# Nanobody variants against a bacterial MIF

The target is a bacterial macrophage migration inhibitory factor (MIF). The site spans helices, neighbouring strands and loops.

Target sequence: MSYLVFCTFDLKNATSQDYQNAYADLANIGLKKVVVNNSGAQVVIPTTAAMGAFNGSDASAVCTDIRSRVQATFAKRGFKSEIFVVTGGDWAWASGAT

The starting binder is a 124-residue nanobody: EVQLVESGGGVVQPGGSLRLSCAASGFTISDADNYWYRQAAGIERELIASIYTDGDIVYVDSVKGRFTISRDNSENTMYLQMNSLRAEDTGLYYCTAYEQTEGDFSLVPTYDYWGQGTLVTVSS

Co-folded model of the target and the binder:
Amino acid sequence: MSYLVFCTFDLKNATSQDYQNAYADLANIGLKKVVVNNSGAQVVIPTTAAMGAFNGSDASAVCTDIRSRVQATFAKRGFKSEIFVVTGGDWAWASGAT
Amino acid sequence: EVQLVESGGGVVQPGGSLRLSCAASGFTISDADNYWYRQAAGIERELIASIYTDGDIVYVDSVKGRFTISRDNSENTMYLQMNSLRAEDTGLYYCTAYEQTEGDFSLVPTYDYWGQGTLVTVSS
Repeated sequence: MSYLVFCTFDLKNATSQDYQNAYADLANIGLKKVVVNNSGAQVVIPTTAAMGAFNGSDASAVCTDIRSRVQATFAKRGFKSEIFVVTGGDWAWASGAT
Repeated sequence: EVQLVESGGGVVQPGGSLRLSCAASGFTISDADNYWYRQAAGIERELIASIYTDGDIVYVDSVKGRFTISRDNSENTMYLQMNSLRAEDTGLYYCTAYEQTEGDFSLVPTYDYWGQGTLVTVSS
């Protein structure tokens, strides 16, 4: 089953470069700042968030696993952070602007 | 077919050592980020050690200084050397491999491979 994971995070006392590194590291584990919609257009997710789709046995297992991988990759950088992760199976997403 | 097979678990006294192996087939283990998890009865799986494609390693605080993750690319195998074992280390140990999604911005489901687990029991 495919599960959508949405992750938001804050880095403490961080520079612009630290955030760039965080996004790159999250992309390496499948959580992306930029995604494509059904027409192939790129959509930038609002700041301090990234998402991706993952296979797993259930939403809780995927959520726990991805949260742990975010924790590990941020620890690798020495970041002090707060992270929040939401996971769902029957998922949809949309974007918009005012 | 992609497979990860753990081995090396067993019963050991507190203070003892064990070396777990995670043999990969169907892919090159060094092309993926690799992880060790453990699961004690009645609690969720805990990520304890990571080794990345660039060779960087991360441990959780509870195992730092006692456990060592490594990779032998010629054997296509990852290892976890566990020293100074404690009762709290008892659990089912899993290895995983995460293979990066091709492309860049697609919401394509990622590959995440898990072994069946090897049991470690630390008891006096």

Numbering is sequential along each chain and follows no antibody scheme, and all mutations are in the binder. Structures and binding outcomes are computational estimates and have not been measured.

## 1. F105W

With F105W present, the binder's hold is predicted to stay about the same. In CDR3, tryptophan trades packing on target V35 and Q42 for V36, while keeping the V34 contact and the backbone hydrogen bond to V36. Either aromatic ring seems acceptable, and the starting design remains the running best.

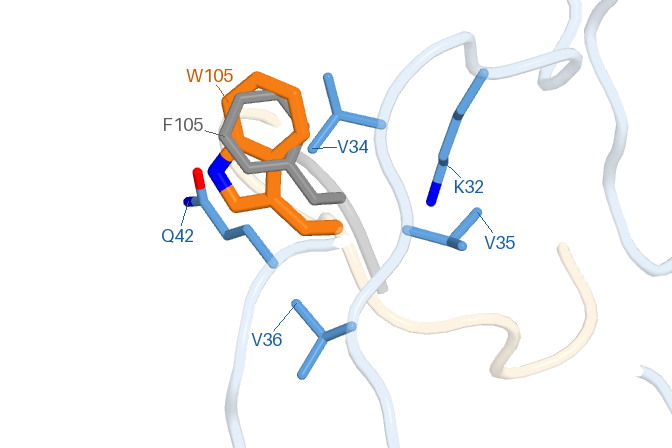
F105W is shown near target K32, V34, V35, V36 and Q42, with the old side chain gray, the new one orange and the target blue. Dashes in these pictures mark polar contacts in a single prediction; the text goes by what most predictions agree on, which may be fewer bonds.

## 2. T96Q/Y98L

Carrying T96Q/Y98L in CDR3, the binder is predicted to be greatly impaired. T96 only grazes target R69, whereas Y98 rests on target I29 and hydrogen-bonds to the I29 and G30 backbone. Losing the tyrosine may be responsible, but the variant has no reliable pose.

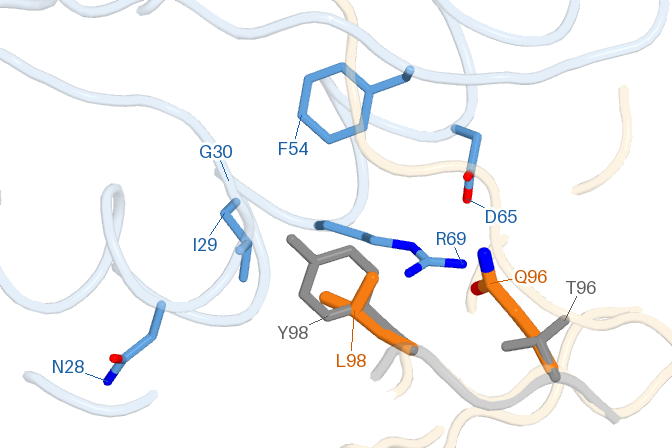
T96Q/Y98L is overlaid on the earlier pose near target I29, G30 and R69.

## 3. V58I/T96I

V58I/T96I appears to impair predicted binding. Beforehand, V58 in CDR2 lies against target K76, and binder T96 skims target R69. The isoleucines cannot be placed confidently, leaving the loss unexplained.

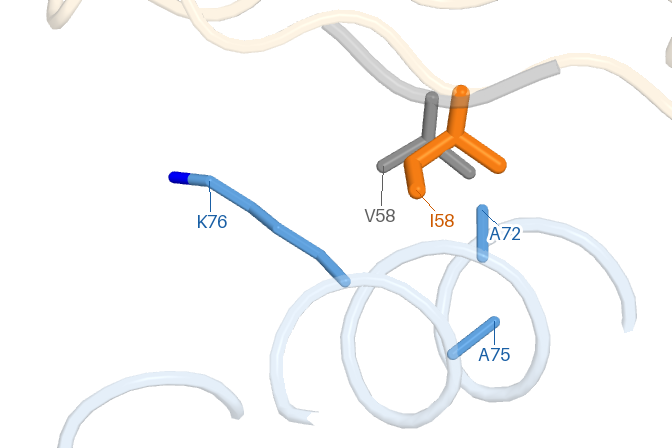
V58I is shown with target A72, A75 and K76.

## 4. D56Q

As a variant of the running best, D56Q is a far weaker predicted binder. The CDR2 aspartate forms a salt bridge with target K76, which neutral glutamine cannot replace. The charge probably matters, although the new pose is uncertain.

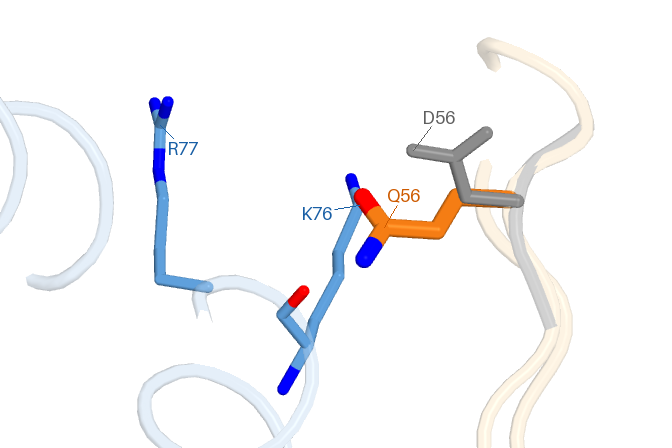
D56Q is overlaid on the earlier pose beside target K76 and R77.

## 5. V58W/T96Q

With V58W/T96Q present, binding is expected to hold, and the running best stands. W58 extends from target K76 to A72 and A75, while binder Q96 remains marginal at target R69. The added packing may offset losses elsewhere, including binder E44's salt bridge to target R67.

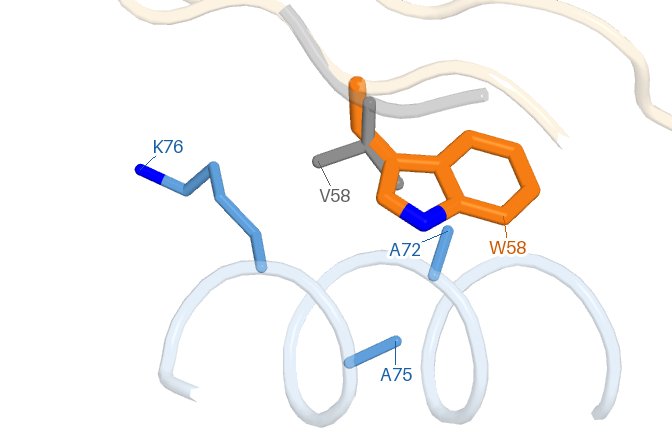
V58W is shown with target A72, A75 and K76.

## 6. D33N/Y52F

Carrying D33N/Y52F, the binder improves in predicted binding and becomes the running best. In CDR1, N33 hydrogen-bonds to the backbone of target N28, which aspartate scarcely reaches. In CDR2, F52 adds target T73 to its K76 contact. An amide donor and a less polar ring could each help.

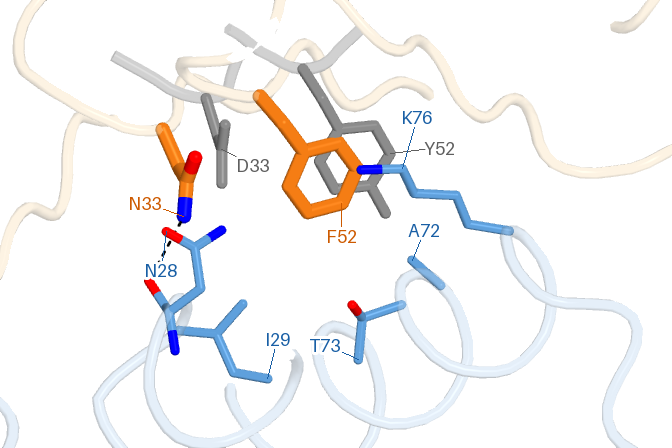
D33N/Y52F is shown near target N28, T73 and K76.

## 7. T96Q/Q100Y

T96Q/Q100Y appears to impair predicted binding severely, leaving no dependable pose. Q100 in CDR3 originally lies against target K32. Since T96Q is tolerated alongside V58W, the bulky tyrosine is the likelier cause.

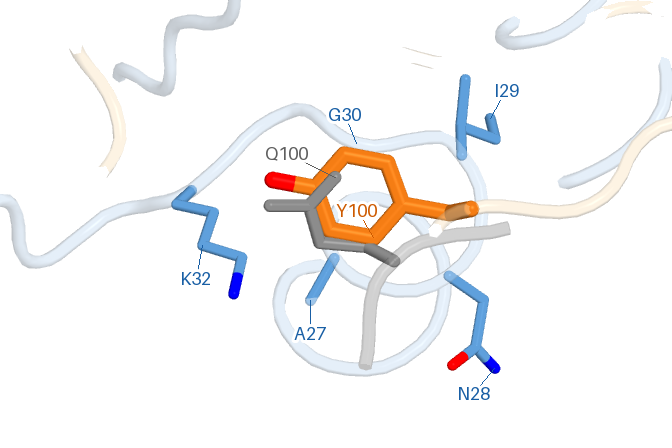
Q100Y is shown near target N28, G30 and K32.

## 8. N33D/V58Y

Relative to the running best, N33D/V58Y is a weaker predicted binder. D33 loses the bond to target N28, and binder Y58 keeps target A72 but trades K76 for A75. Either change could contribute.

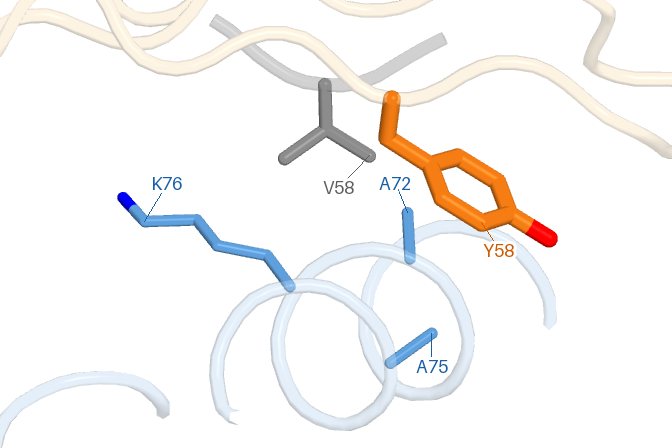
V58Y is shown with target A72, A75 and K76.

## 9. V58I/L107I

With V58I/L107I present, the binder's hold is predicted to loosen. I58 keeps valine's partners, while I107 in CDR3 leaves target L4 and gains V35 and A53. Leucine's shape may suit this hydrophobic patch better, though neither mutation is isolated.

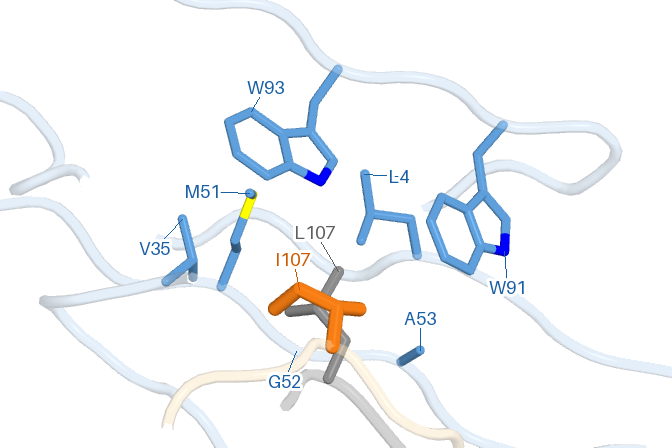
L107I is shown among target L4, V35, M51, A53 and W91.

## 10. F52E/S106Q

Carrying F52E/S106Q, the binder is impaired in modelled binding. Q106 in CDR3 retains its backbone bond to target K32. Binder E52 replaces ring packing with hydrogen bonds to target N28 and T73 and a salt bridge to K76, while binder D54 loses its own bridge. The polar contacts may not repay those losses.

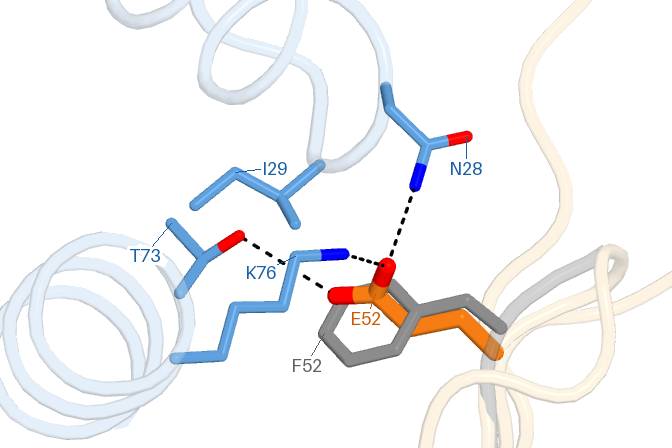
F52E is shown with target N28, I29, T73 and K76.

## 11. N33D/S106R

N33D/S106R appears to weaken predicted binding. R106 preserves the backbone bond to target K32, but binder D33 again loses target N28. The repeat suggests that asparagine's hydrogen-bond donor is useful.

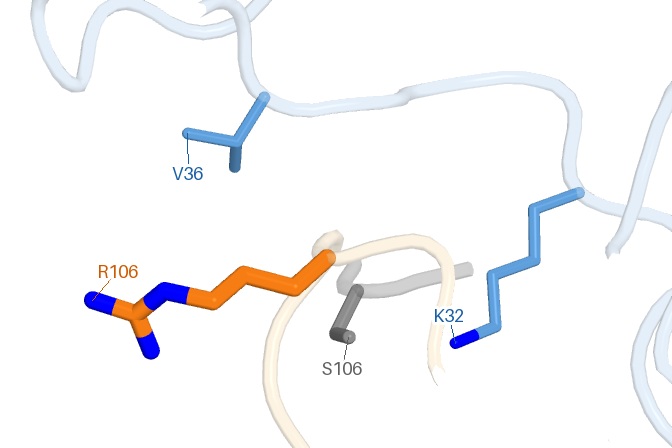
S106R is shown beside target K32 and V36.

## 12. D54W

As a variant of the running best, D54W is a much weaker predicted binder. It removes a CDR2 salt bridge to target K76. Lost charge or added bulk could be responsible, and no trustworthy pose distinguishes them.

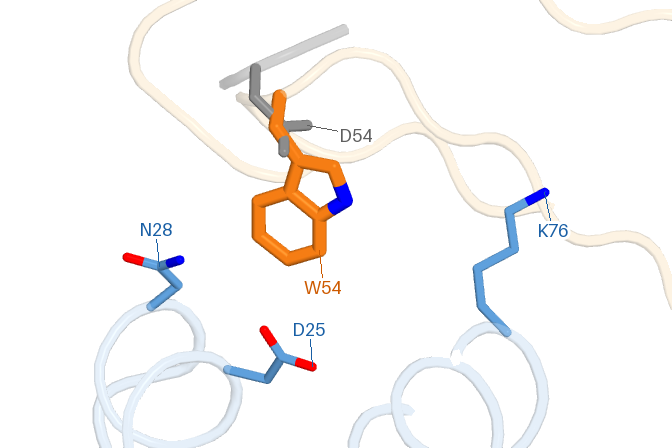
D54W is shown with target D25, N28 and K76.

## 13. Y111N

Provided Y111N is present, the binder's hold is predicted to tighten, and the mutation is carried forward. Neither residue at this CDR3 position contacts the target steadily. The effect may be indirect, as binder Q100 shifts from target K32 to hydrogen-bond with N28.

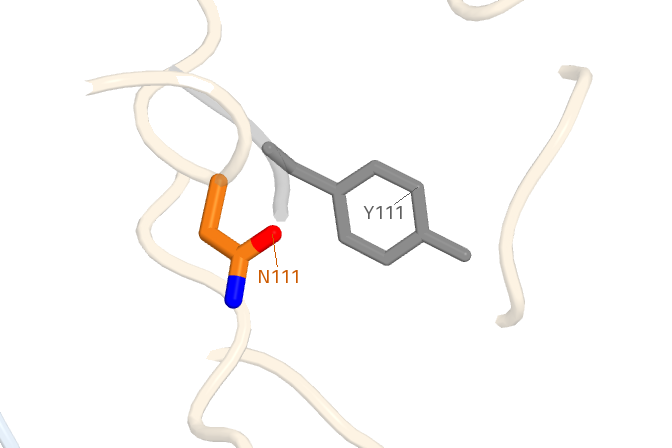
Y111N is shown with no target residue close enough to draw.

## 14. V58G/L107I

Carrying V58G/L107I, the binder is predicted to bind less well. G58 gives up target A72 and K76, while binder I107 loses target L4, G52 and W93 and gains A53. Reduced packing at either position is a plausible cause.

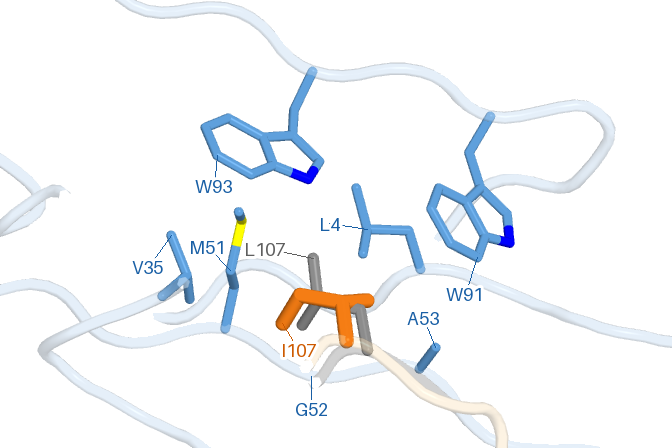
L107I is shown among target L4, M51, G52, W91 and W93.

## 15. D104T/F105S

D104T/F105S appears to impair computed binding. In CDR3, T104 loses the salt bridge and backbone bond to target K32. Binder S105 loses the ring's packing on target V34, V35 and Q42 and the backbone bond to V36. Both original residues probably help anchor the loop.

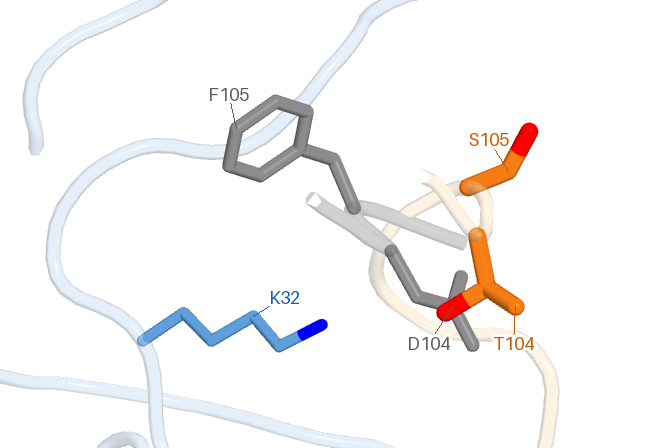
D104T/F105S is shown near target K32, with the old binder overlaid on the new pose.

## 16. N33G/Y35I

Against the running best, N33G/Y35I in CDR1 is a far weaker predicted binder. Glycine loses the bond to target N28. Binder I35 still touches target R69, but may be a poor substitute for an aromatic ring beside arginine.

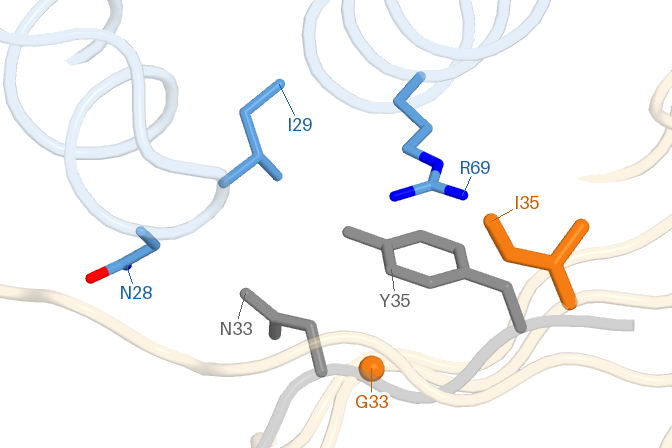
N33G/Y35I is shown with target N28, I29 and R69.

## 17. F105W/D112W

With F105W/D112W present, the binder's hold is expected to loosen sharply. W105 keeps phenylalanine's contacts. W112 in CDR3 gains packing but loses the salt bridge to target R69 and hydrogen bonds to N55. Because F105W alone is neutral in the starting design, D112W is the likelier cause.

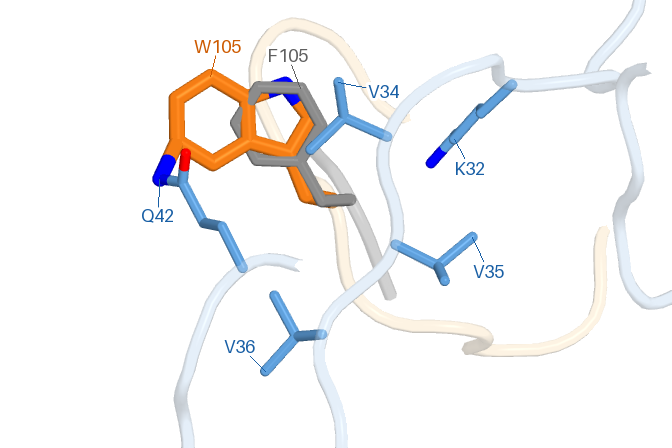
F105W is shown near target V34, V35, V36 and Q42.

## 18. Q100V/P109T

Carrying Q100V/P109T, the binder improves in predicted binding and becomes the running best. V100 still rests on target N28, without the hydrogen bond. Binder T109 keeps target F54, leaves S2 and N55, and hydrogen-bonds to the A53 backbone. Threonine supplies a backbone NH and a hydroxyl that proline lacks, which may help CDR3 pair with this strand.

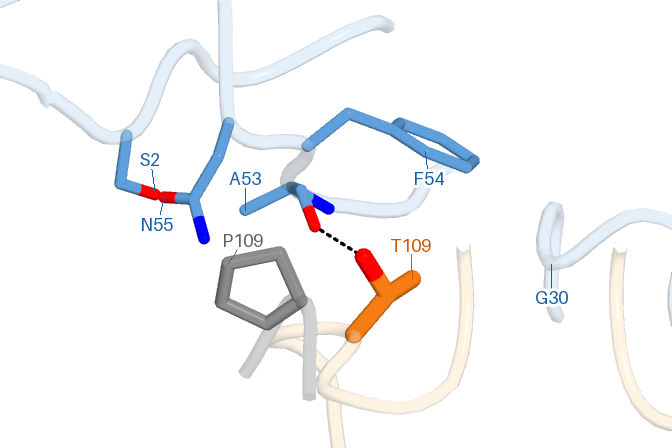
P109T is shown near target S2, A53, F54 and N55.

## 19. F52D/D104E

F52D/D104E appears to impair predicted binding greatly. D52 loses packing on target A72, T73 and K76, and binder D54 loses its salt bridge. Despite retaining its charge, binder E104 hardly engages target K32, suggesting that side-chain length may also matter.

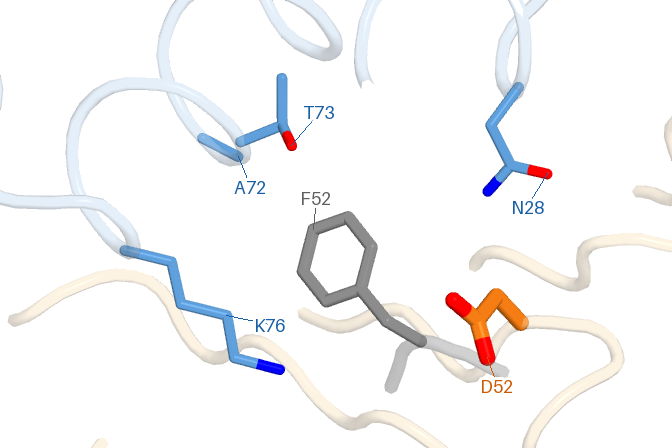
F52D is shown with target N28, A72, T73 and K76.

## Overall design and target preferences

The best design carries D33N/Y52F/Q100V/P109T/Y111N and is predicted to bind far better than the start.

Final sequence: EVQLVESGGGVVQPGGSLRLSCAASGFTISDANNYWYRQAAGIERELIASIFTDGDIVYVDSVKGRFTISRDNSENTMYLQMNSLRAEDTGLYYCTAYEVTEGDFSLVTTNDYWGQGTLVTVSS

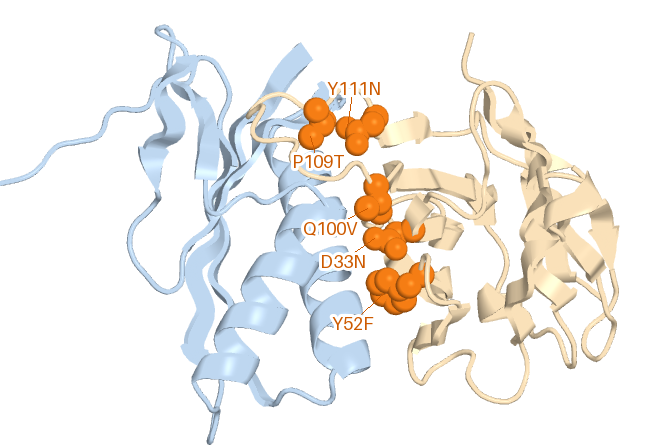
The final complex shows the target in pale blue and the binder in pale orange, with side chains that differ from the start as orange spheres.

The predictions favor aspartates facing the target's basic residues: binder D54 and D56 at K76, D112 at R69, and D104 at K32. Single mutations support the first two, while evidence for the others comes from pairs.

They also favor aromatic side chains at binder positions 35, 52, 98 and 105, hydrophobic packing at 58, and leucine at 107 against target L4, M51 and W91. Hydrogen-bond donors at binder 33 and 109 suit the target's exposed backbone, and asparagine is preferred to tyrosine at binder 111.

Changes to avoid, on these predictions, are replacing the salt-bridging aspartates, putting acids at binder 33 or 52, and trading interface rings for smaller side chains. Extra contacts alone do not assure stronger predicted binding.